Engineer: The target is a cupin type-2 domain-containing protein from Pseudomonadota: MQFKHKIKFDDLDWIDVGDSMKYKRYQQGDAQIRLVQWGRDMLHEAWCFKGHYGYVIEGVAEIAYSGQTETYEAGDVIFIPDGQDYQHRPKVLSETFTFFSVEKNDQLR

The starting nanobody, numbered sequentially along its chain: EVQLVESGGGVVQPGGSLRLSCVASRIIVSKRYMAWYRQTPGNQRDWLATILKNGGAVYADSVKGRFTVSRDNAKNTVYLQMNSLRPEDTALYYCRDMNSGYWGQGTLVTVSS

This is the structural model for those sequences.
Amino acid sequence: MQFKHKIKFDDLDWIDVGDSMKYKRYQQGDAQIRLVQWGRDMLHEAWCFKGHYGYVIEGVAEIAYSGQTETYEAGDVIFIPDGQDYQHRPKVLSETFTFFSVEKNDQLR
Amino acid sequence: EVQLVESGGGVVQPGGSLRLSCVASRIIVSKRYMAWYRQTPGNQRDWLATILKNGGAVYADSVKGRFTVSRDNAKNTVYLQMNSLRPEDTALYYCRDMNSGYWGQGTLVTVSS
Repeated sequence: MQFKHKIKFDDLDWIDVGDSMKYKRYQQGDAQIRLVQWGRDMLHEAWCFKGHYGYVIEGVAEIAYSGQTETYEAGDVIFIPDGQDYQHRPKVLSETFTFFSVEKNDQLR
Repeated sequence: EVQLVESGGGVVQPGGSLRLSCVASRIIVSKRYMAWYRQTPGNQRDWLATILKNGGAVYADSVKGRFTVSRDNAKNTVYLQMNSLRPEDTALYYCRDMNSGYWGQGTLVTVSS
């Protein structure tokens, strides 16, 4: 099967996982890409440990880290390695917060 | 899709113990950040604990010292050991794969005299 170099998010369905979170996802080789949308009412109490390398498309969110909090808006890059040392907790400040993300392919294959 | 099935809920007296199980399919629990939440009627789900890929755990203050999260990699199962249960622990308990955001269906725990 030939490697697909162009992915159109318009061809993919939203995966709604509740908690005011949904995403589109495409997995190929060792990577996955997502178009992620969070809503203002998203649960933000739990620490997240999954890494994110992403680009903010729209909205505003705060992301709390162990020793600091950063505010992200359209045009900003999210650069978070995987693991406990980079624990983070987002809080959406706008109605929605949308970002593109590149991640390790974490599906069972 | 990720499938998570919780079990082990039931009715228990205050001071009692229960162990909840979450059997996962289509993922490997040791490669994920797996968590337990609970929900009472009319409220959002509360985070309780997360088990890390290395086997360590992080707990919410409300359950620290009473609840223990663990896993059995051979059975692809995550556990929540709940000790010293109180009436305010009555809730629907959910397992969640934090990597995908998927939830299980929940198992009911009732603590009453």

Analyst: All structures and effects on binding here come from prediction, not from laboratory measurement.

Engineer: What does G101V do in the binder's CDR3?

Analyst: The modelled interaction gets much weaker. Gly101 only grazes the target's Val17, and with valine the nanobody has no reliable placement. This spot may lack room for a side chain, or need glycine's backbone freedom.

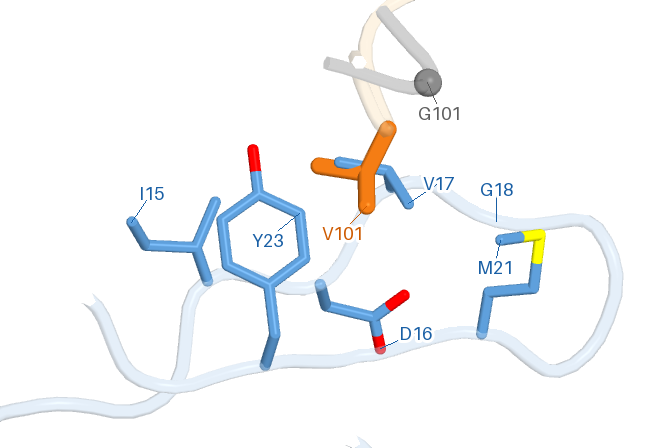
G101V overlaid on the template's pose near target Val17, Met21 and Tyr23, with the old side chain gray, the new one orange and target residues blue. These views use one predicted model apiece and draw its polar contacts as dashes; the text follows the consensus of the predictions, so the two can differ.

Engineer: And a polar residue there, G101N?

Analyst: It is also expected to reduce affinity sharply, again leaving the pose uncertain. Polar and nonpolar replacements fare alike, which points to size or backbone shape.

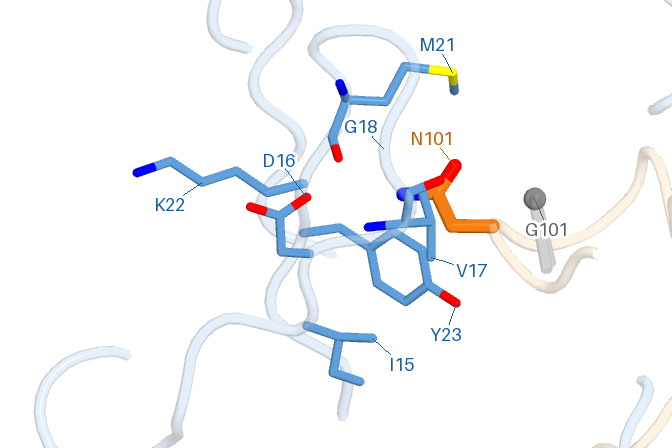
G101N overlaid on the template's pose near target Val17, Gly18 and Met21.

Engineer: What about R32S in CDR1?

Analyst: This edit is predicted to stabilize the complex, and the mutant becomes the template. Arg32 lay against the target's Asp106 and hydrogen-bonded to its backbone, whereas serine makes no lasting contact. Elsewhere, binder Tyr102 leaves Ile15, but Val2 meets Gln107, and Arg26 touches Arg109 and forms a backbone hydrogen bond with Leu108. Removing the long side chain may let the target's C-terminal tail settle against the nanobody.

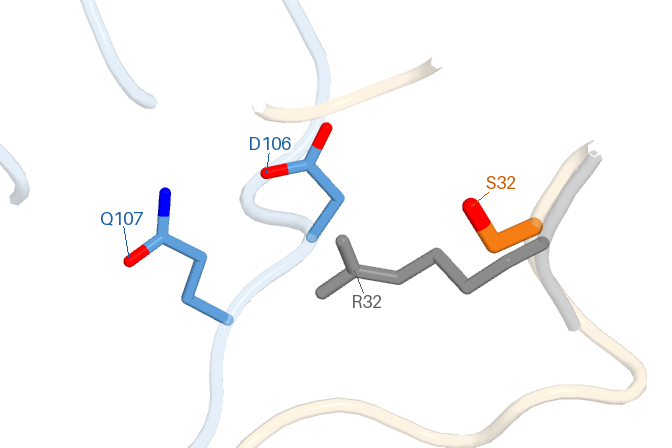
R32S beside target Asp106 and Gln107.

Engineer: How does Y33V/S100T compare with that template?

Analyst: Expected affinity falls steeply, and no dependable pose emerges. In CDR1, Tyr33 rested against the target's Phe49, Lys50 and Asp82, hydrogen-bonding to Asp82 and the Gly83 backbone. Valine has neither that reach nor the hydroxyl. Ser100 in CDR3 bonded to target Tyr23 through its backbone, which threonine could in principle do too, but the two effects can't be separated.

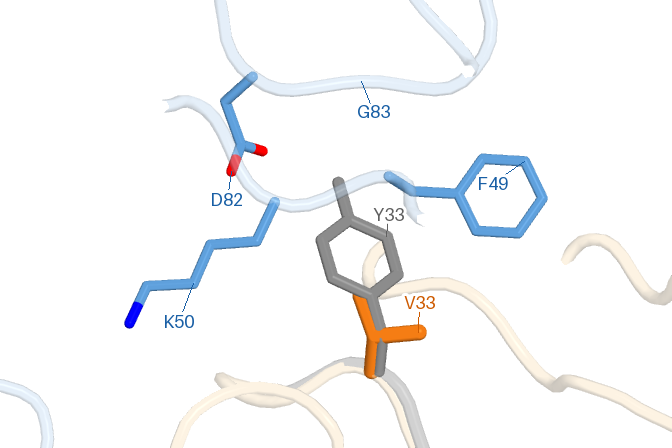
Y33V overlaid on the template's pose near target Phe49, Lys50, Asp82 and Gly83.

Engineer: What happens with L52I in CDR2?

Analyst: It is predicted to destabilize the complex greatly. Isoleucine touches the target's Phe49 and Gln84 just as leucine did. Binder Tyr33 gains a hydrogen bond to the Phe49 backbone, while Asn99 loses its bond to Lys50 and Arg26 slips off Arg109. Branching nearer the backbone may shift the fit, though these contacts hardly explain so large a drop.

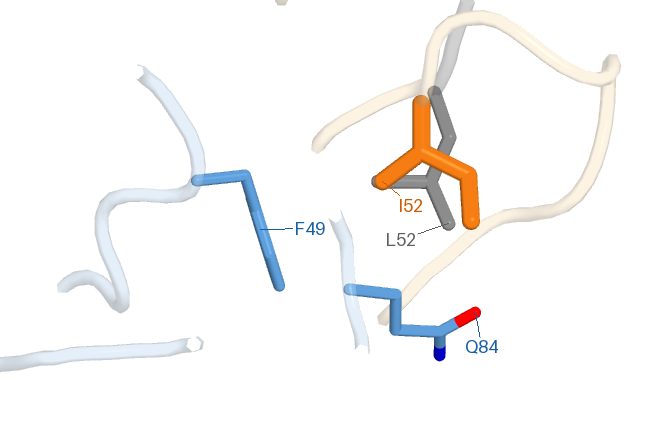
L52I beside target Phe49 and Gln84.

Engineer: And Y33L/L52Y together?

Analyst: The modelled interaction becomes far weaker, with no convincing binding position. Both binder residues bordered the target's Phe49. Leucine at 33 cannot make tyrosine's side-chain hydrogen bonds, and a ring at 52 may crowd Phe49 and Gln84. Either could be responsible.

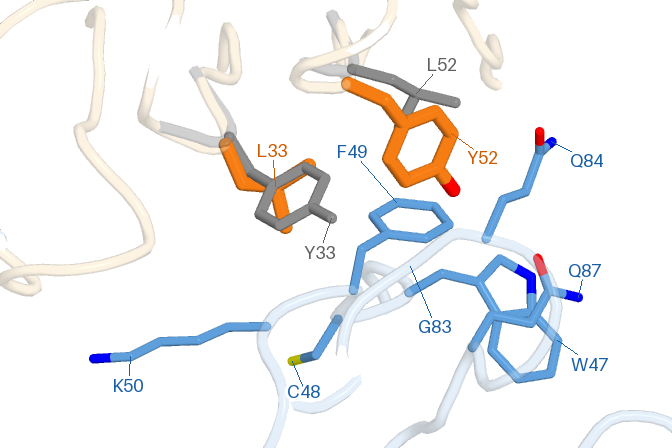
Y33L/L52Y overlaid on the template's pose near target Phe49, Lys50, Gly83 and Gln84.

Engineer: What about R26L/Y33S, both in CDR1?

Analyst: A large loss of affinity is expected, and the pose is again unresolved. Arg26 held the target's tail at Leu108 and Arg109, and serine is too short to fill Tyr33's place. Every mutant lacking Tyr33 loses its pose, which suggests an anchor, although each carries a second edit.

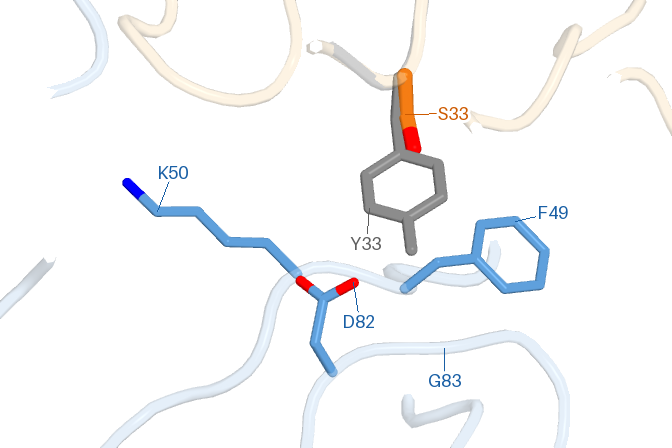
Y33S overlaid on the template's pose near target Phe49, Lys50, Asp82 and Gly83.

Engineer: How does K31E/S100L fare?

Analyst: The modelled interaction gets stronger, so both edits enter the template. Neither lysine nor glutamate at 31 has a steady partner. Leu100 keeps the backbone hydrogen bond to the target's Tyr23 and now nestles among Tyr23, Arg25, Asp106 and Leu108. The tail rearranges too: binder Val2 moves from Gln107 to Leu108, Ile28 leaves Leu108, and Arg26 leans on Leu108 while its backbone bond shifts to Arg109. Leucine filling that niche is a plausible cause, but the charge reversal may contribute.

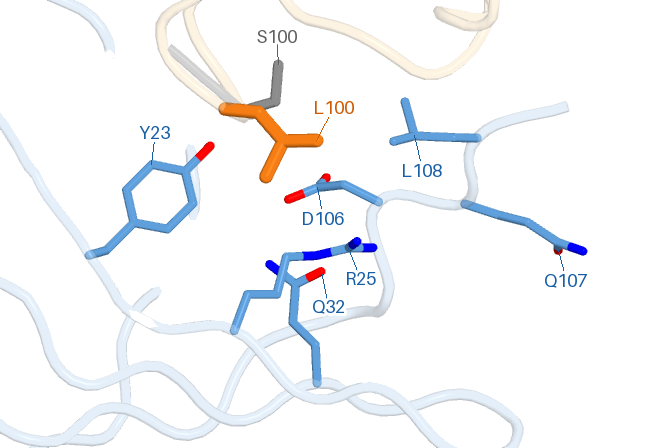
S100L among target Tyr23, Arg25, Asp106 and Leu108.

Engineer: From there, what does I28L/L100Q do?

Analyst: The pair is predicted to destabilize the complex severely. In CDR1, Ile28 touched the target's Arg109, and leucine lets go. Gln100 adds hydrogen bonds to Tyr23 and Arg25 and meets Gln107, but gives up leucine's snug fit. Binder Val2 and Arg26 also lose Leu108. The new polar bonds apparently cannot repay the combined losses.

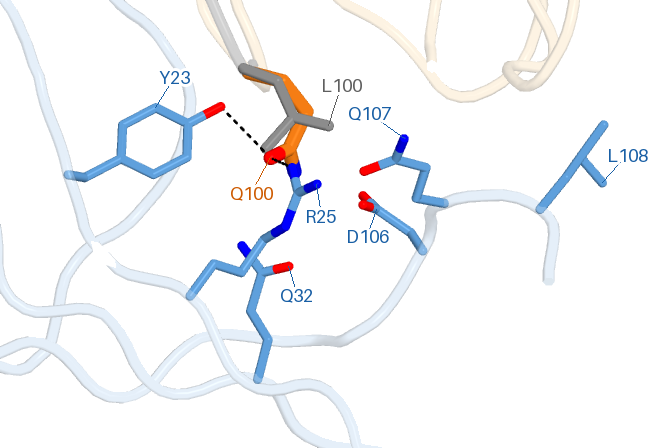
L100Q near target Tyr23, Arg25, Gln107 and Leu108.

Engineer: And L100T alone?

Analyst: That is expected to reduce affinity. Threonine retains the backbone bond to the target's Tyr23, but otherwise reaches only Asp106. Binder Val2 and Arg26 release Leu108, and new contacts from Ile28 and Glu31 to Gln107 don't appear to compensate. This single edit supports a role for leucine's nonpolar bulk.

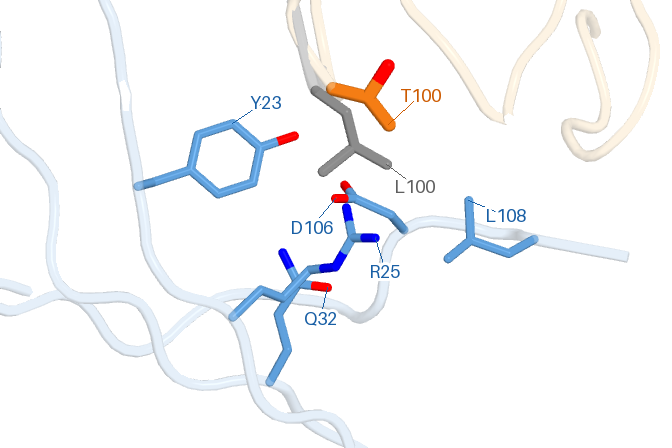
L100T near target Tyr23, Arg25, Asp106 and Leu108.

Engineer: What comes of R26P/I28T?

Analyst: The modelled interaction weakens greatly. Pro26 still touches the target's Leu108 and keeps the backbone-to-backbone bond with Arg109, but lacks arginine's additional bond to that backbone. Thr28 meets Arg109 as isoleucine did. Binder Val2 loses Leu108, and Leu100 its close fit against Tyr23. A stiffer or more polar CDR1 may hold the tail less well.

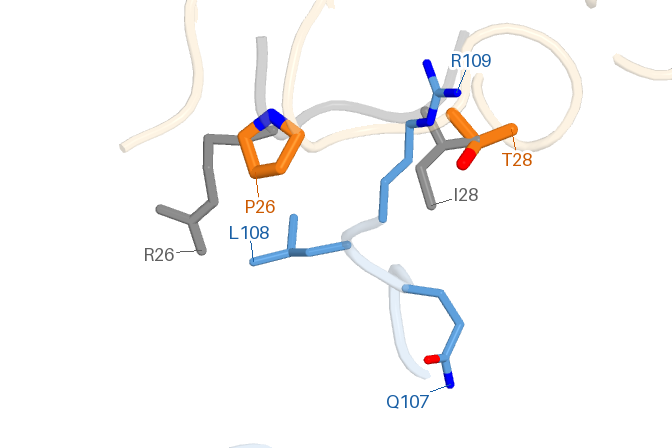
R26P/I28T beside target Gln107, Leu108 and Arg109.

Engineer: What about G101L on this template?

Analyst: Predicted affinity drops sharply. Leucine reaches the target's Val17 and Met21, and binder Trp103 gains a hydrogen bond to Asp19. However, Tyr102 comes off Val17, and Arg96 sits less closely against Asp19. As with valine and asparagine, a side chain here seems to disturb the loop's fit, even when it finds nonpolar partners.

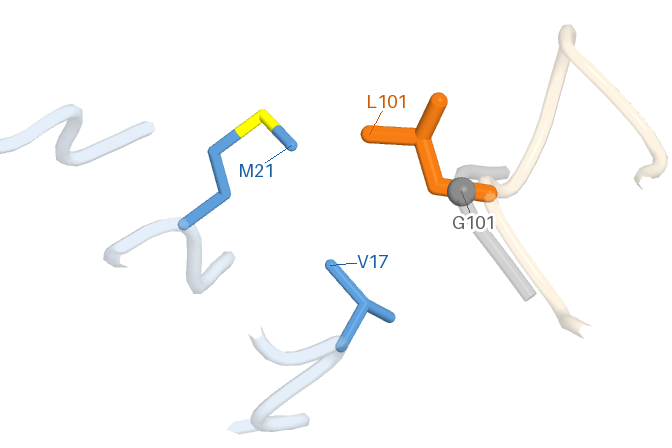
G101L beside target Val17 and Met21.

Engineer: And I27T/N99D?

Analyst: These edits are predicted to destabilize the complex. Position 27 in CDR1 only brushes the target's tail with either residue. In CDR3, Asn99 lay against the target's Lys50 and Asp106 and hydrogen-bonded to Asp106. Aspartate loses those contacts and brings negative charges together. Repulsion is a likely cause, though Thr27 isn't ruled out.

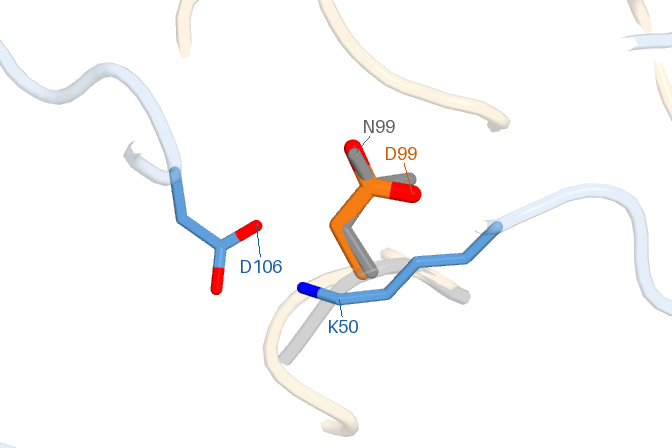
N99D near target Lys50 and Asp106.

Engineer: What does Y102F do in CDR3?

Analyst: Expected affinity is essentially unchanged, and the template keeps tyrosine. Either ring rests against the target's Val17, so the hydroxyl seems dispensable.

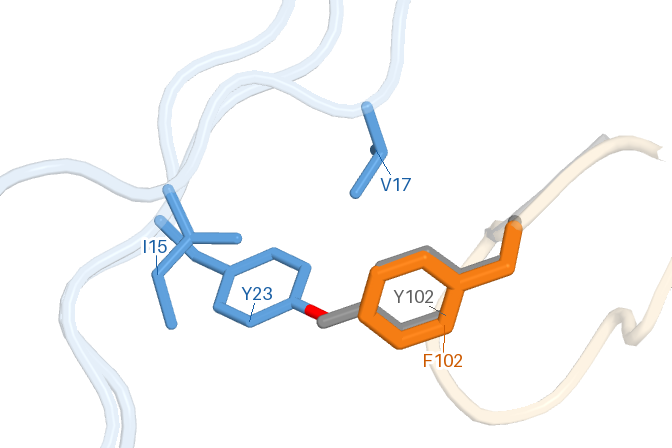
Y102F near target Ile15, Val17 and Tyr23.

Engineer: How about a positive charge, N99R?

Analyst: The modelled interaction gets much weaker, and the nanobody has no trustworthy placement. Arginine might complement the target's Asp106, but it is much longer than asparagine, and the target's Lys50 is also close. With aspartate faring poorly too, this site seems to suit a compact, neutral hydrogen-bond donor.

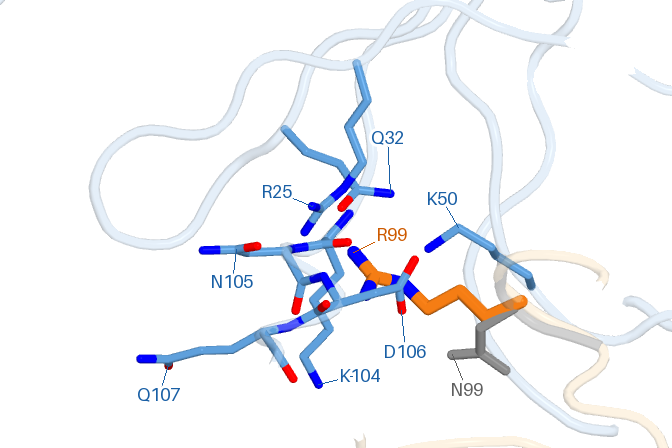
N99R overlaid on the template's pose near target Arg25, Lys50, Lys104 and Asp106.

Engineer: And L52I/L100Y?

Analyst: That combination is expected to reduce affinity greatly. Ile52 keeps the target's Gln84 but loses Phe49. Tyr100 touches Tyr23 and Leu108 and hydrogen-bonds to Gln32 and the Asp106 backbone, yet forfeits the backbone bond to Tyr23. Binder Val2 and Arg26 lose Leu108. L52I already carried a large predicted penalty alone, so tyrosine's share is unclear.

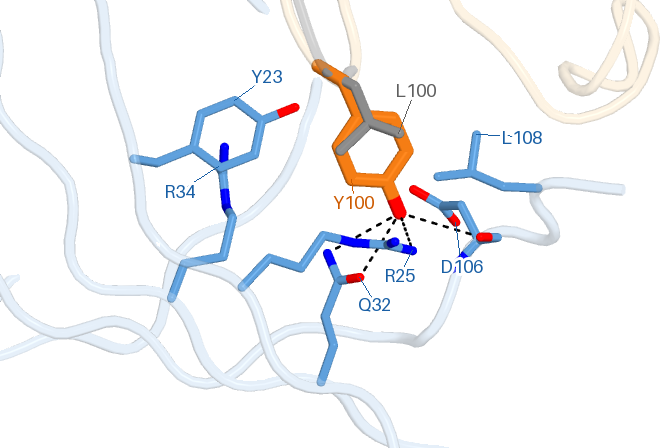
L100Y among target Tyr23, Arg25, Gln32, Asp106 and Leu108.

Engineer: Which design comes out best overall?

Analyst: The one carrying K31E/R32S/S100L, whose modelled interaction is much stronger than the starting nanobody's, with a confidently predicted interface.

Its sequence is: EVQLVESGGGVVQPGGSLRLSCVASRIIVSESYMAWYRQTPGNQRDWLATILKNGGAVYADSVKGRFTVSRDNAKNTVYLQMNSLRPEDTALYYCRDMNLGYWGQGTLVTVSS

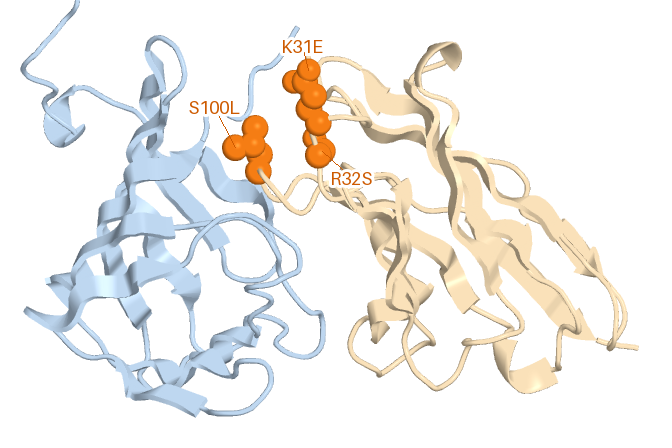
The whole final complex, with the target pale blue, the binder pale orange and the side chains that differ from the start as orange spheres.

Engineer: So what does this target want from a binder?

Analyst: Around the target's Phe49 and Asp82, the predictions favor Tyr33, with its ring and hydroxyl, and leucine at 52. In CDR3 they favor neutral Asn99 beside Asp106, nonpolar Leu100 between Tyr23 and the tail, glycine at 101, and either aromatic ring at 102 against Val17. Small Ser32 seems to help the tail settle against binder Val2, Arg26 and Ile28. Salt bridges from binder Lys53 to Asp82 and Arg96 to Asp19 complete the picture, though neither is probed by an edit.

The predictions argue against side chains at 101, charge at 99, isoleucine at 52 and smaller or polar replacements for Leu100. Replacing Tyr33, Arg26 or Ile28 also looks risky, though that evidence comes only from paired edits.